# Nanobody substitutions on an aromatic surface of a family I36 peptidase inhibitor

The nanobody covers a surface of loops and short stretches of strand, rich in phenylalanine and tyrosine, on a Streptomyces protein of peptidase inhibitor family I36. None of these binders has been made or tested; all structures and binding effects are computed.

Target sequence: MRKRSLALTVLSAAFAGIAATAPSASAAGSSACPDGNFCLWPTFASYPTPVETPVLVTSGDWSGNVDGFVFQNTGSRAVDVEYTSYLDHGTTPVDGTVCVTRDKASRQFFYNPTTVHKVTWRADNTC

Starting nanobody: QVQLVESGGGLAQAGGSLRLSCAASGRTFSIRAMAWFRQPPGKEREFVAAGFWSSGITYYADSVKGRFTISRDNAKNTVYLQMNSLKPEDTAVYYCAAFVSPPSLMIGELSYWGQGTQVTVSS

Predicted complex (target, then binder):
Amino acid sequence: MRKRSLALTVLSAAFAGIAATAPSASAAGSSACPDGNFCLWPTFASYPTPVETPVLVTSGDWSGNVDGFVFQNTGSRAVDVEYTSYLDHGTTPVDGTVCVTRDKASRQFFYNPTTVHKVTWRADNTC
Amino acid sequence: QVQLVESGGGLAQAGGSLRLSCAASGRTFSIRAMAWFRQPPGKEREFVAAGFWSSGITYYADSVKGRFTISRDNAKNTVYLQMNSLKPEDTAVYYCAAFVSPPSLMIGELSYWGQGTQVTVSS
């Protein structure tokens, strides 16, 4: 009984990988930021209206290194976004943090080529 | 404040060329980037091309890559859009935008817009 139940549970858990497809919100060529997420697009071509596949879509805290240019928070809480921007034709790195509140209607962008390192969700929608 | 005035629009034949100009005045030192957008009939405003001063980077919408070129004359605070190989689909009101440093040196939020110039491309 336990072995058969574990096998059925394992098959269900293995099929739960379909439920994990949500982090790839760009599936089927979607360019929009799904509600409840912080999103990052790779170039200024996605401003003011996204037309590219996002390079980052996250509903939770995230760490890594991803290059991006246009961003939006559709979540219910503010995020702190840690980044490095490259000034002076890409030669001068400058580290920064920006707090981004919920805004389903509009996007913001970096003035310089930028790598995002960390997204941290705050307790509320205040900066 | 920054004021923007577009010029150079008009009627063109398919395959022809036009050159748009955007003259900036006022507190032009604060400008970090300038861009061209367009609004085709019955559609929302869409991105065309942008130039970023600090990085020297330019961006183009896929629909205009290889046909349109953004450039500037720093001495005159003027940005240009050279539009070659024009198509009827390029018919739109073209808007110049400027993005300024306050409140942020790193993040674009505050923008100024021109009133637009009509471009009409006949087949």
């Amino acid at each position: 009984m336990r072995k058969r139940s574990l096998a059925l549970t394992v098959l269900s858990a293995a099929f739960a990988g379909i439920a994990a497809t949500a982090p790839s919100a760009s599936a089927a060529g979607s360019s929009a930021c799904p509600d409840g997420n912080f999103c990052l697009w790779p170039t200024f071509a996605s401003y003011p209206t996204p037309v590219e596949t996002p390079v980052l879509v996250t509903s939770g805290d995230w760490s890594g290194n991803v290059d991006g240019f246009v961003f939006q928070n559709t979540g219910s809480r503010a995020v702190d976004v840690e980044y490095t921007s490259y000034l002076d034709h890409g030669t001068t790195p400058v580290d920064g943090t920006v707090c981004v509140t919920r805004d389903k209607a509009s996007r913001q962008f970096f003035y310089n080529p930028t790598t995002v390192h960390k997204v941290t969700w705050r307790a509320d929608n205040t900066c | 404040q920054v004021q923007l005035v577009e010029s150079g629009g008009g009627l063109a034949q398919a395959g022809g060329s036009l050159r748009l100009s955007c003259a900036a005045s006022g507190r032009t030192f604060s400008i970090r980037a300038m861009a061209w957008f367009r609004q085709p009939p019955g559609k929302e405003r869409e991105f065309v091309a942008a130039g970023f001063w600090s990085s020297g980077i330019t961006y183009y919408a896929d629909s205009v890559k290889g046909r349109f070129t953004i450039s500037r004359d720093n001495a005159k605070n003027t940005v240009y859009l050279q539009m070659n190989s024009l198509k009827p689909e390029d018919t739109a009101v073209y808007y110049c935008a400027a993005f300024v440093s306050p409140p942020s040196l790193m993040i674009g939020e505050l923008s100024y817009w021109g009133q637009g110039t009509q471009v009409t491309v006949s087949s």

Numbering runs sequentially along each chain and follows no antibody scheme. At the start, the binder's framework meets target F44, A45, Y47 and P48, while CDR2 reaches target F69, H89, N112 and P113. CDR3 pairs its backbone with those of target F109 and Y111. Each mutant is built on the current lead, initially this starting nanobody.

## M to P at position 106

Binder M106, in CDR3, rests against target Y83, L87 and V94 and pairs backbones with Y111. Relative to the current lead, the proline mutant is predicted to bind about the same. Proline keeps target Y83 and the backbone bond, trading L87 and V94 for V98, which may explain the tolerance. M106 stays.

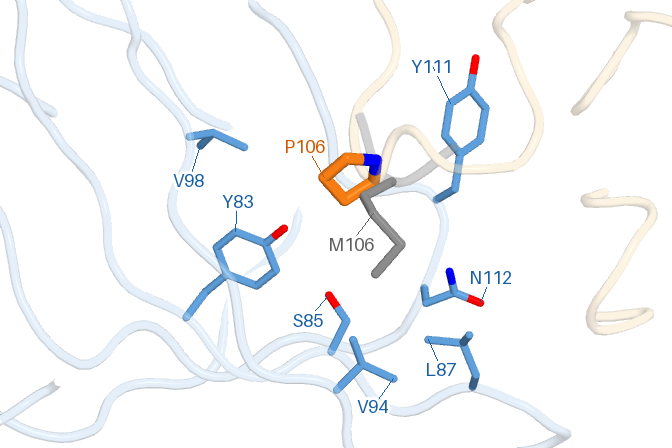
M to P at position 106 (old side chain gray, new orange), with target Y83, V94, V98 and Y111 in blue. Here and below, any dashes link polar atoms that lie close in one sampled model; the text goes by what most predictions agree on, which may be fewer bonds.

## F to Y at position 52, I to L at position 57

In CDR2, binder F52 sits among target F44, F69, F109 and Y111, and binder I57 touches target P113. With these substitutions, predicted binding appears greatly diminished. No reliable pose emerges. A hydroxyl may be costly to bury among those rings, but the leucine's effect cannot be separated. Neither is kept.

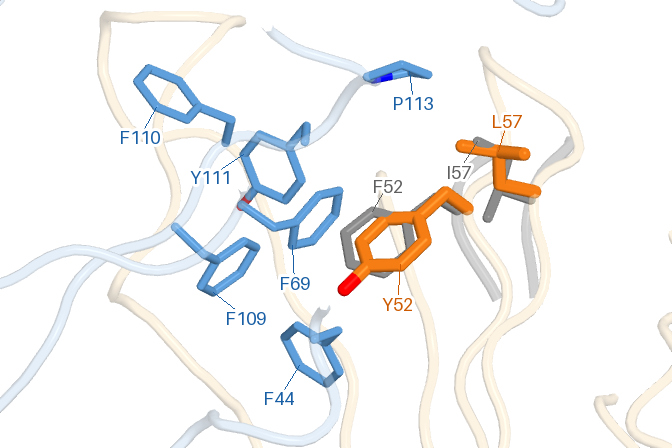
F to Y at position 52 and I to L at position 57, with target F44, F69, Y111 and P113.

## F to Y at position 99

Binder F99, in CDR3, lies against target F44, Y47, F109 and Y111. Given tyrosine here, the binder is expected to engage the target less readily. The ring keeps its partners, but hydrogen bonds from binder S54 to target H89 and binder V100 to target Y111 disappear. Fitting the hydroxyl may disturb the surrounding loops. F99 stays.

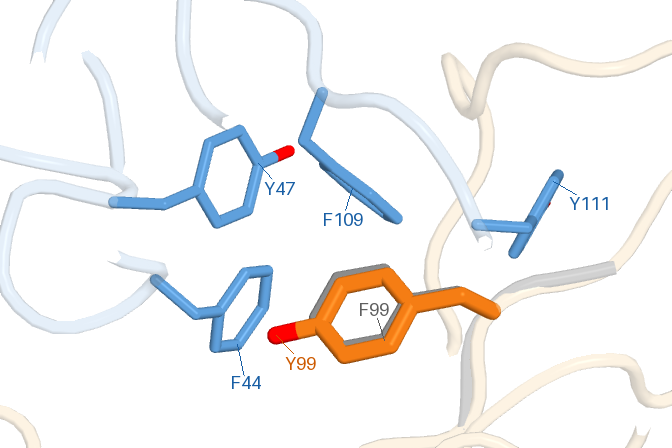
F to Y at position 99, old binder overlaid on the new pose, with target F44, Y47, F109 and Y111.

## M to L at position 106, I to V at position 107, G to T at position 108

Binder M106 touches target Y83, L87 and V94; binder I107 touches target F71, V98, Q108 and F110; binder G108 only pairs backbones with target F109. The predicted effect of changing all three is a tighter hold.

Leucine and valine retain most of the hydrophobic contacts, and the backbone pairing survives. Threonine adds hydrogen bonds with target Q108 and the F109 backbone and leans on F109 and Y111. Binder S101 now bonds to target Y111. Threonine plausibly fills space that glycine leaves empty, though its contribution is not isolated. This mutant becomes the current lead.

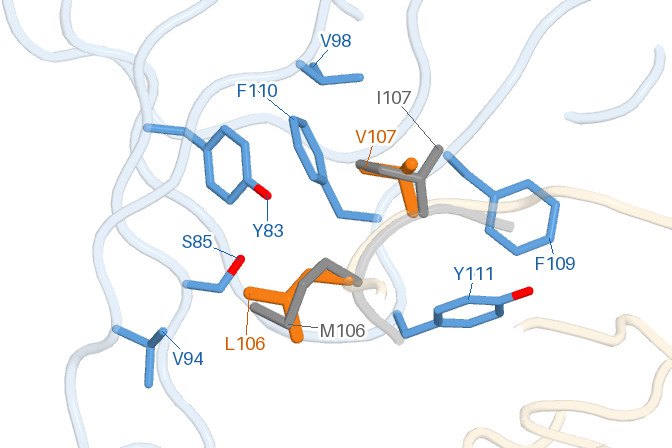
M to L at position 106 and I to V at position 107, with target Y83, V94, V98 and F110.

## A to K at position 35, S to G at position 101, E to D at position 109

Binder A35, in CDR1, grazes target F44. In CDR3, binder S101 hydrogen-bonds to target Y111, which binder E109 only brushes. This mutant is modelled to associate far less readily than the current lead and is dropped. Its placement is uncertain; a charge beside target F44 or loss of the serine bond could be responsible.

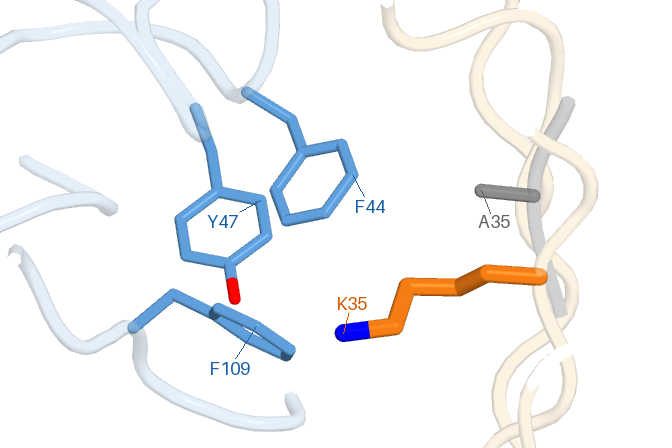
A to K at position 35, with target F44, Y47 and F109.

## F to Y at position 99, with the revised CDR3

Binder F99 now contacts target F44, Y47 and F109. Compared with the current lead, the tyrosine mutant is predicted to bind worse. The ring gains target Y111 but leaves F44 and Y47, and framework contacts with target F44 and A45 lapse. The same result on both backgrounds suggests this site disfavors the hydroxyl. F99 stays.

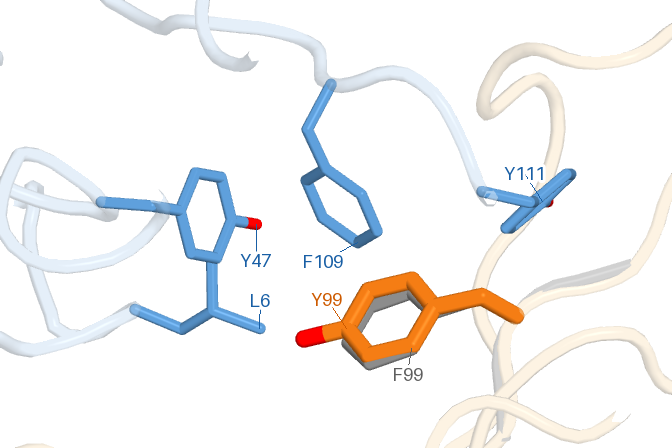
F to Y at position 99, old binder overlaid on the new pose, with target Y47, F109 and Y111.

## A to W at position 35, S to Y at position 55, G to N at position 56

Binder A35 skims target F44; in CDR2, S55 makes a backbone hydrogen bond with target H89, which binder G56 hardly reaches. In the presence of these substitutions, computed binding appears sharply diminished. No dependable pose is available to explain it, but all three residues grow, so crowding is plausible. The lead is unchanged.

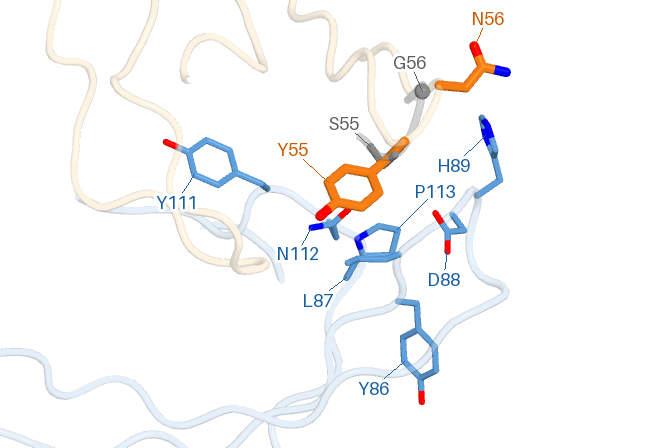
S to Y at position 55 and G to N at position 56, overlaid on the earlier pose, with target H89, N112 and P113.

## F to K at position 52, Y to D at position 59, S to A at position 101

Binder F52 and Y59 both cover target F44 and F69, with the former also reaching target F109 and Y111. Binder S101 bonds to target Y111. So altered, the binder is expected to bind much less readily. The complex has no trustworthy arrangement. Replacing rings with charges probably suits this nonpolar patch poorly. None is kept.

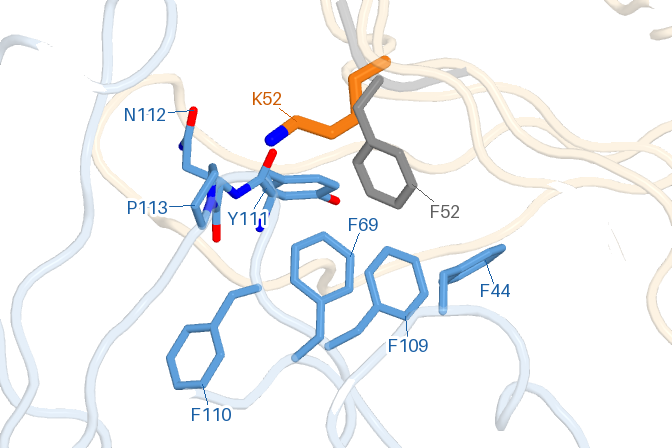
F to K at position 52, overlaid on the earlier pose, with target F44, F69, F109 and Y111.

## S to L at position 54, I to W at position 57, L to Y at position 106

Binder S54 hydrogen-bonds to target N112, binder I57 touches target P113, and binder L106 meets target Y83 and V94. The modelled hold on the target is looser. Leucine loses the bond to target N112 but pairs backbones with D88, tryptophan adds target H89, and tyrosine exchanges target Y83 for L87. The losses may outweigh the gains, and the lead stands.

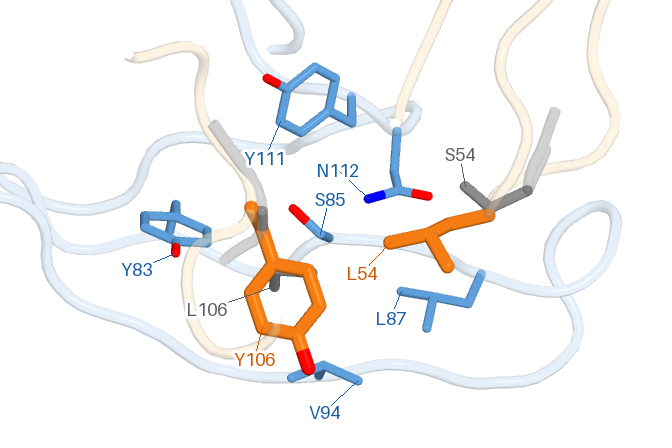
L to Y at position 106 and S to L at position 54, with target Y83, L87, V94 and N112.

## S to Y at position 55, F to L at position 99, L to I at position 105

Binder S55 bonds to target H89, binder F99 contacts target F44, Y47 and F109, and binder L105 grazes target Y111. The mutant is predicted to associate far less readily and is set aside. Tyrosine gains target N112 and P113, and isoleucine gains target Y83 and F110. However, leucine misses target F44 and Y47, and binder F52 loses target F109 and Y111, suggesting a disrupted aromatic core.

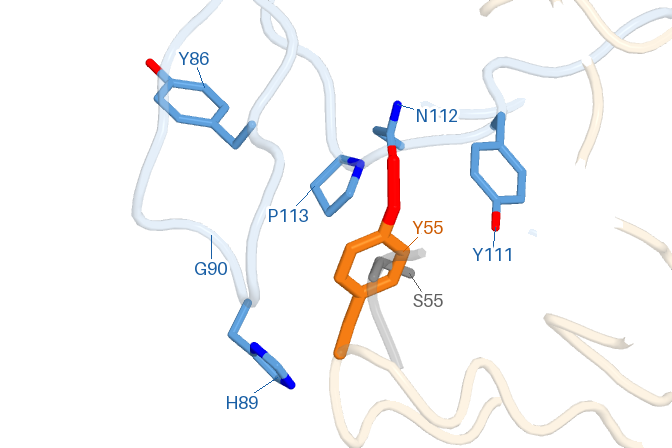
S to Y at position 55, with target H89, N112 and P113.

## R to Q at position 32, L to F at position 106

Binder R32, in CDR1, leans on target Y111; binder L106 contacts target Y83 and V94 and pairs backbones with Y111. Relative to the current lead, this mutant is computed to bind far worse. Glutamine keeps its partner, but phenylalanine makes only glancing contacts and loses the backbone bond. The ring may pry CDR3 away. Neither is carried forward.

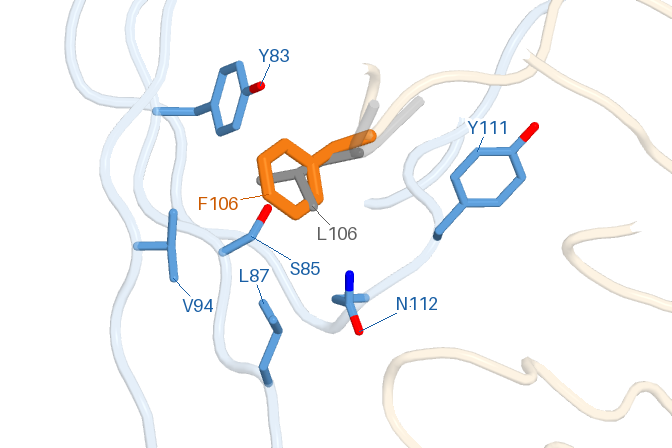
L to F at position 106, with target Y83, V94 and Y111.

## L to P at position 106, V to Y at position 107, L to D at position 110

Binder L106 touches target Y83 and V94, binder V107 touches target F71, V98 and F110, and binder L110 has no lasting contact. With these substitutions, predicted binding appears essentially unaffected. Proline retains target Y83 and the backbone pairing, tyrosine keeps valine's partners, and aspartate stays unengaged, which likely accounts for the tie. The lead remains.

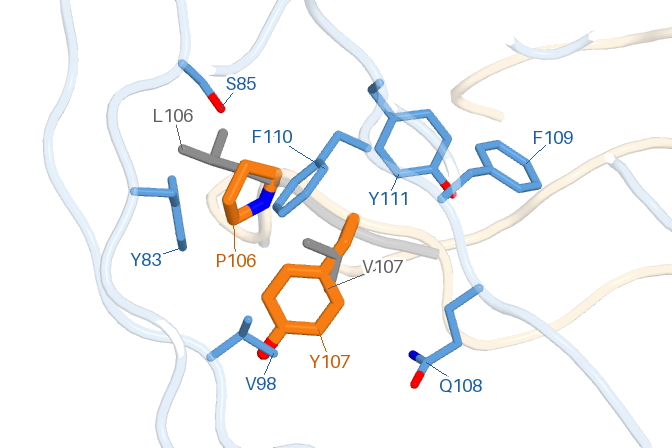
V to Y at position 107 and L to P at position 106, old binder overlaid on the new pose, with target Y83, V98 and F110.

## L to I at position 106, T to I at position 108

Binder L106 rests on target Y83 and V94, while binder T108 hydrogen-bonds with target Q108 and F109. Carrying both isoleucines, the binder is expected to bind less readily. Backbone pairing persists, but threonine's additional bonds vanish, as does that between binder S101 and target Y111. The missing hydroxyl is a likely contributor. Neither is kept.

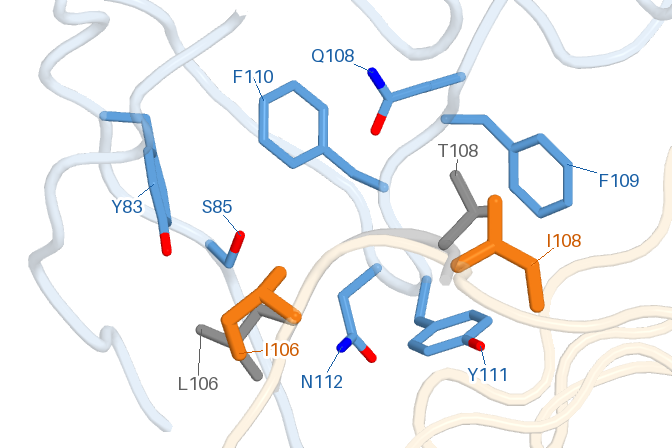
L to I at position 106 and T to I at position 108, with target Y83, Q108, F109 and Y111.

## A to I at position 50, S to L at position 101, T to D at position 108

Binder A50, in CDR2, touches target F44; binder S101 bonds to target Y111; binder T108 lies along target Q108, F109 and Y111. The predicted hold is far looser. The pose shifts, aspartate scarcely reaches target Q108, and binder L106 loses its packing and backbone bond. Charge beside the rings or the added bulk could displace CDR3. The lead stands.

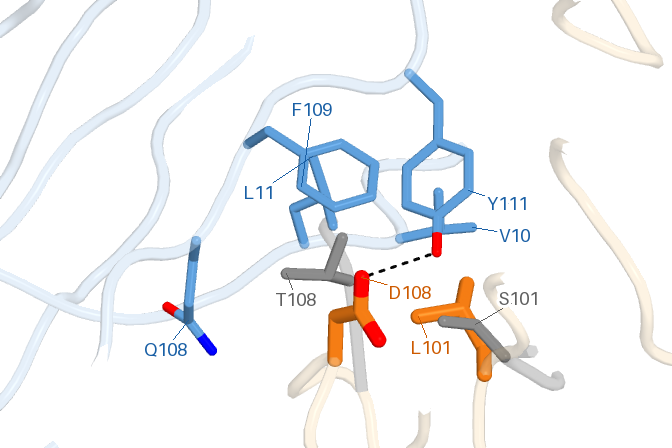
T to D at position 108 and S to L at position 101, old binder overlaid on the new pose, with target Q108, F109 and Y111.

## G to N at position 56

Binder G56 only brushes target H89. The asparagine mutant is modelled to associate about as readily as the current lead. It rests on target H89 without evident benefit and is not kept. This suggests the earlier loss involving this substitution owes more to position 35 or 55.

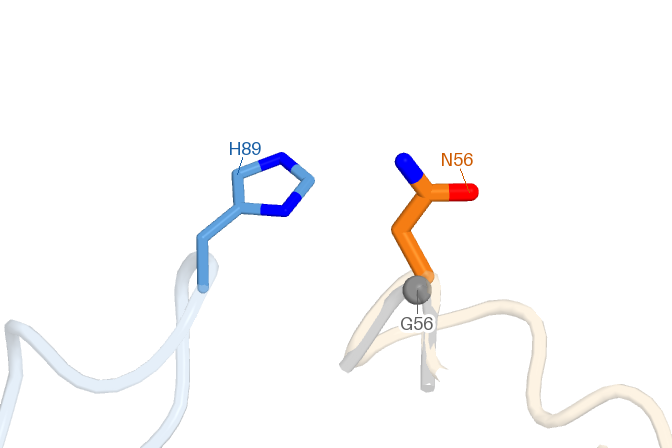
G to N at position 56, with target H89.

## F to S at position 29, I to F at position 57

Binder F29, in CDR1, has no persistent target contact, and binder I57 touches target P113. Relative to the current lead, this mutant is predicted to bind better. Serine remains off the interface, while phenylalanine spans target H89 and P113. That broader contact is a plausible cause, although the substitutions are not separated. Both enter the current lead.

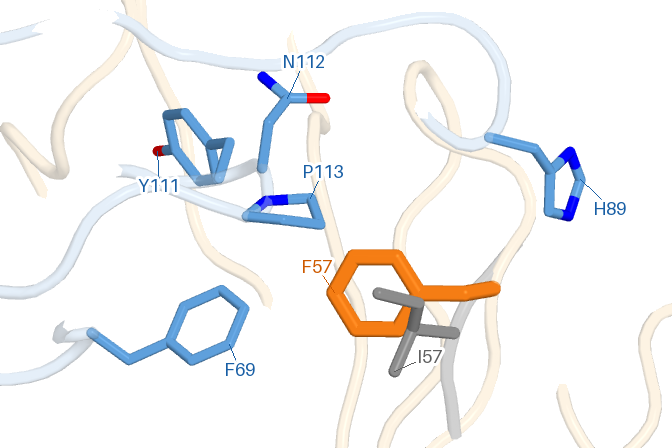
I to F at position 57, with target H89 and P113.

## P to R at position 103

Binder P103, in CDR3, makes no sustained contact with the target. With arginine present, computed binding appears enhanced. Arginine finds no stable partner either, though binder S54 gains a backbone bond with target D88. The contacts offer no direct explanation. This mutant becomes the current lead.

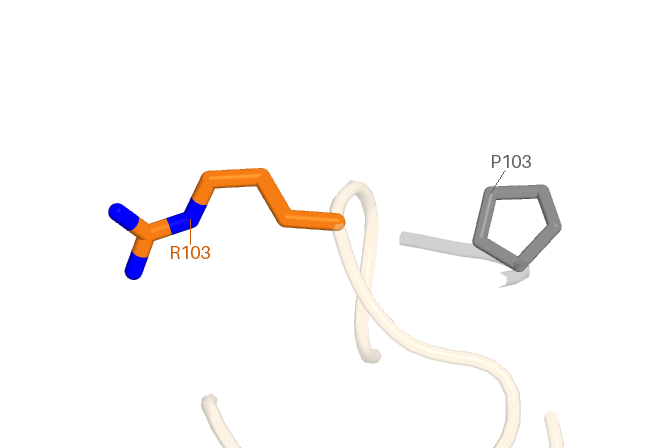
P to R at position 103, old binder overlaid on the new pose, with no target residue near enough to draw.

## G to R at position 56, F to E at position 99, L to P at position 106

Binder G56 skims target H89, binder F99 nestles among target F44, Y47, F109 and Y111, and binder L106 covers target Y83, L87 and V94. The modelled hold is much looser. Arginine bonds to target H89 and proline keeps its backbone pairing, but the pose moves and glutamate retains only target Y111. Since proline is tolerated earlier, charge in the aromatic cluster is the likelier cause. None is kept.

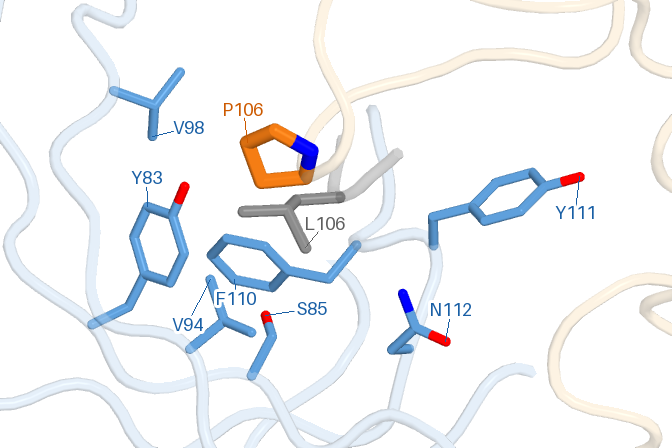
L to P at position 106, with target Y83, F110 and Y111.

## What the target wants from a binder

The best design overall carries S29, F57, R103, L106, V107 and T108, and is predicted to bind far better than the start, with a confidently modelled interface.

Final nanobody: QVQLVESGGGLAQAGGSLRLSCAASGRTSSIRAMAWFRQPPGKEREFVAAGFWSSGFTYYADSVKGRFTISRDNAKNTVYLQMNSLKPEDTAVYYCAAFVSPRSLLVTELSYWGQGTQVTVSS

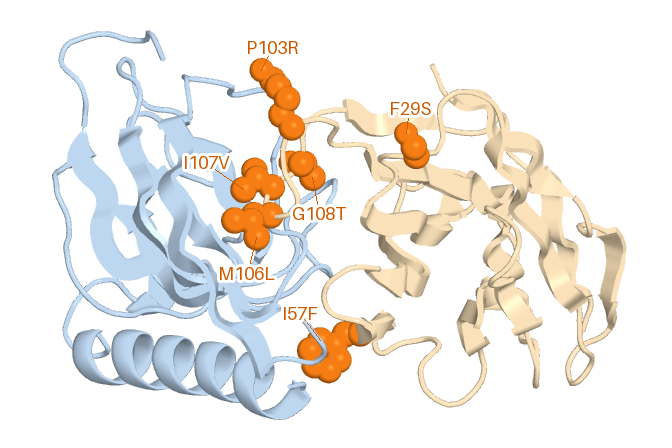
The final complex, with the target pale blue, the binder pale orange and side chains that differ from the start as orange spheres.

The predictions favor a nonpolar core, with binder F52 and F99 against target F44, F109 and Y111, flanked by binder F37, F47 and Y59. At position 99, even an added hydroxyl is disfavored.

They also favor a CDR3 whose backbone pairs with target F109 and Y111. Leucine suits binder position 106, where proline can be tolerated, and position 107 accepts hydrophobic side chains of varied size. Small hydroxyl-bearing residues at 101 and 108 supply hydrogen bonds. At the rim, the favored binder has serines at 54 and 55 and phenylalanine at 57, over target H89 and P113. Binder R103 helps for reasons that remain unclear.

Mutants with charges at binder positions 52, 59, 99 or 108, large residues at 35 or 55, or aromatic rings at 106 all have weaker predicted binding. These are choices to avoid, though each is seen only alongside other substitutions.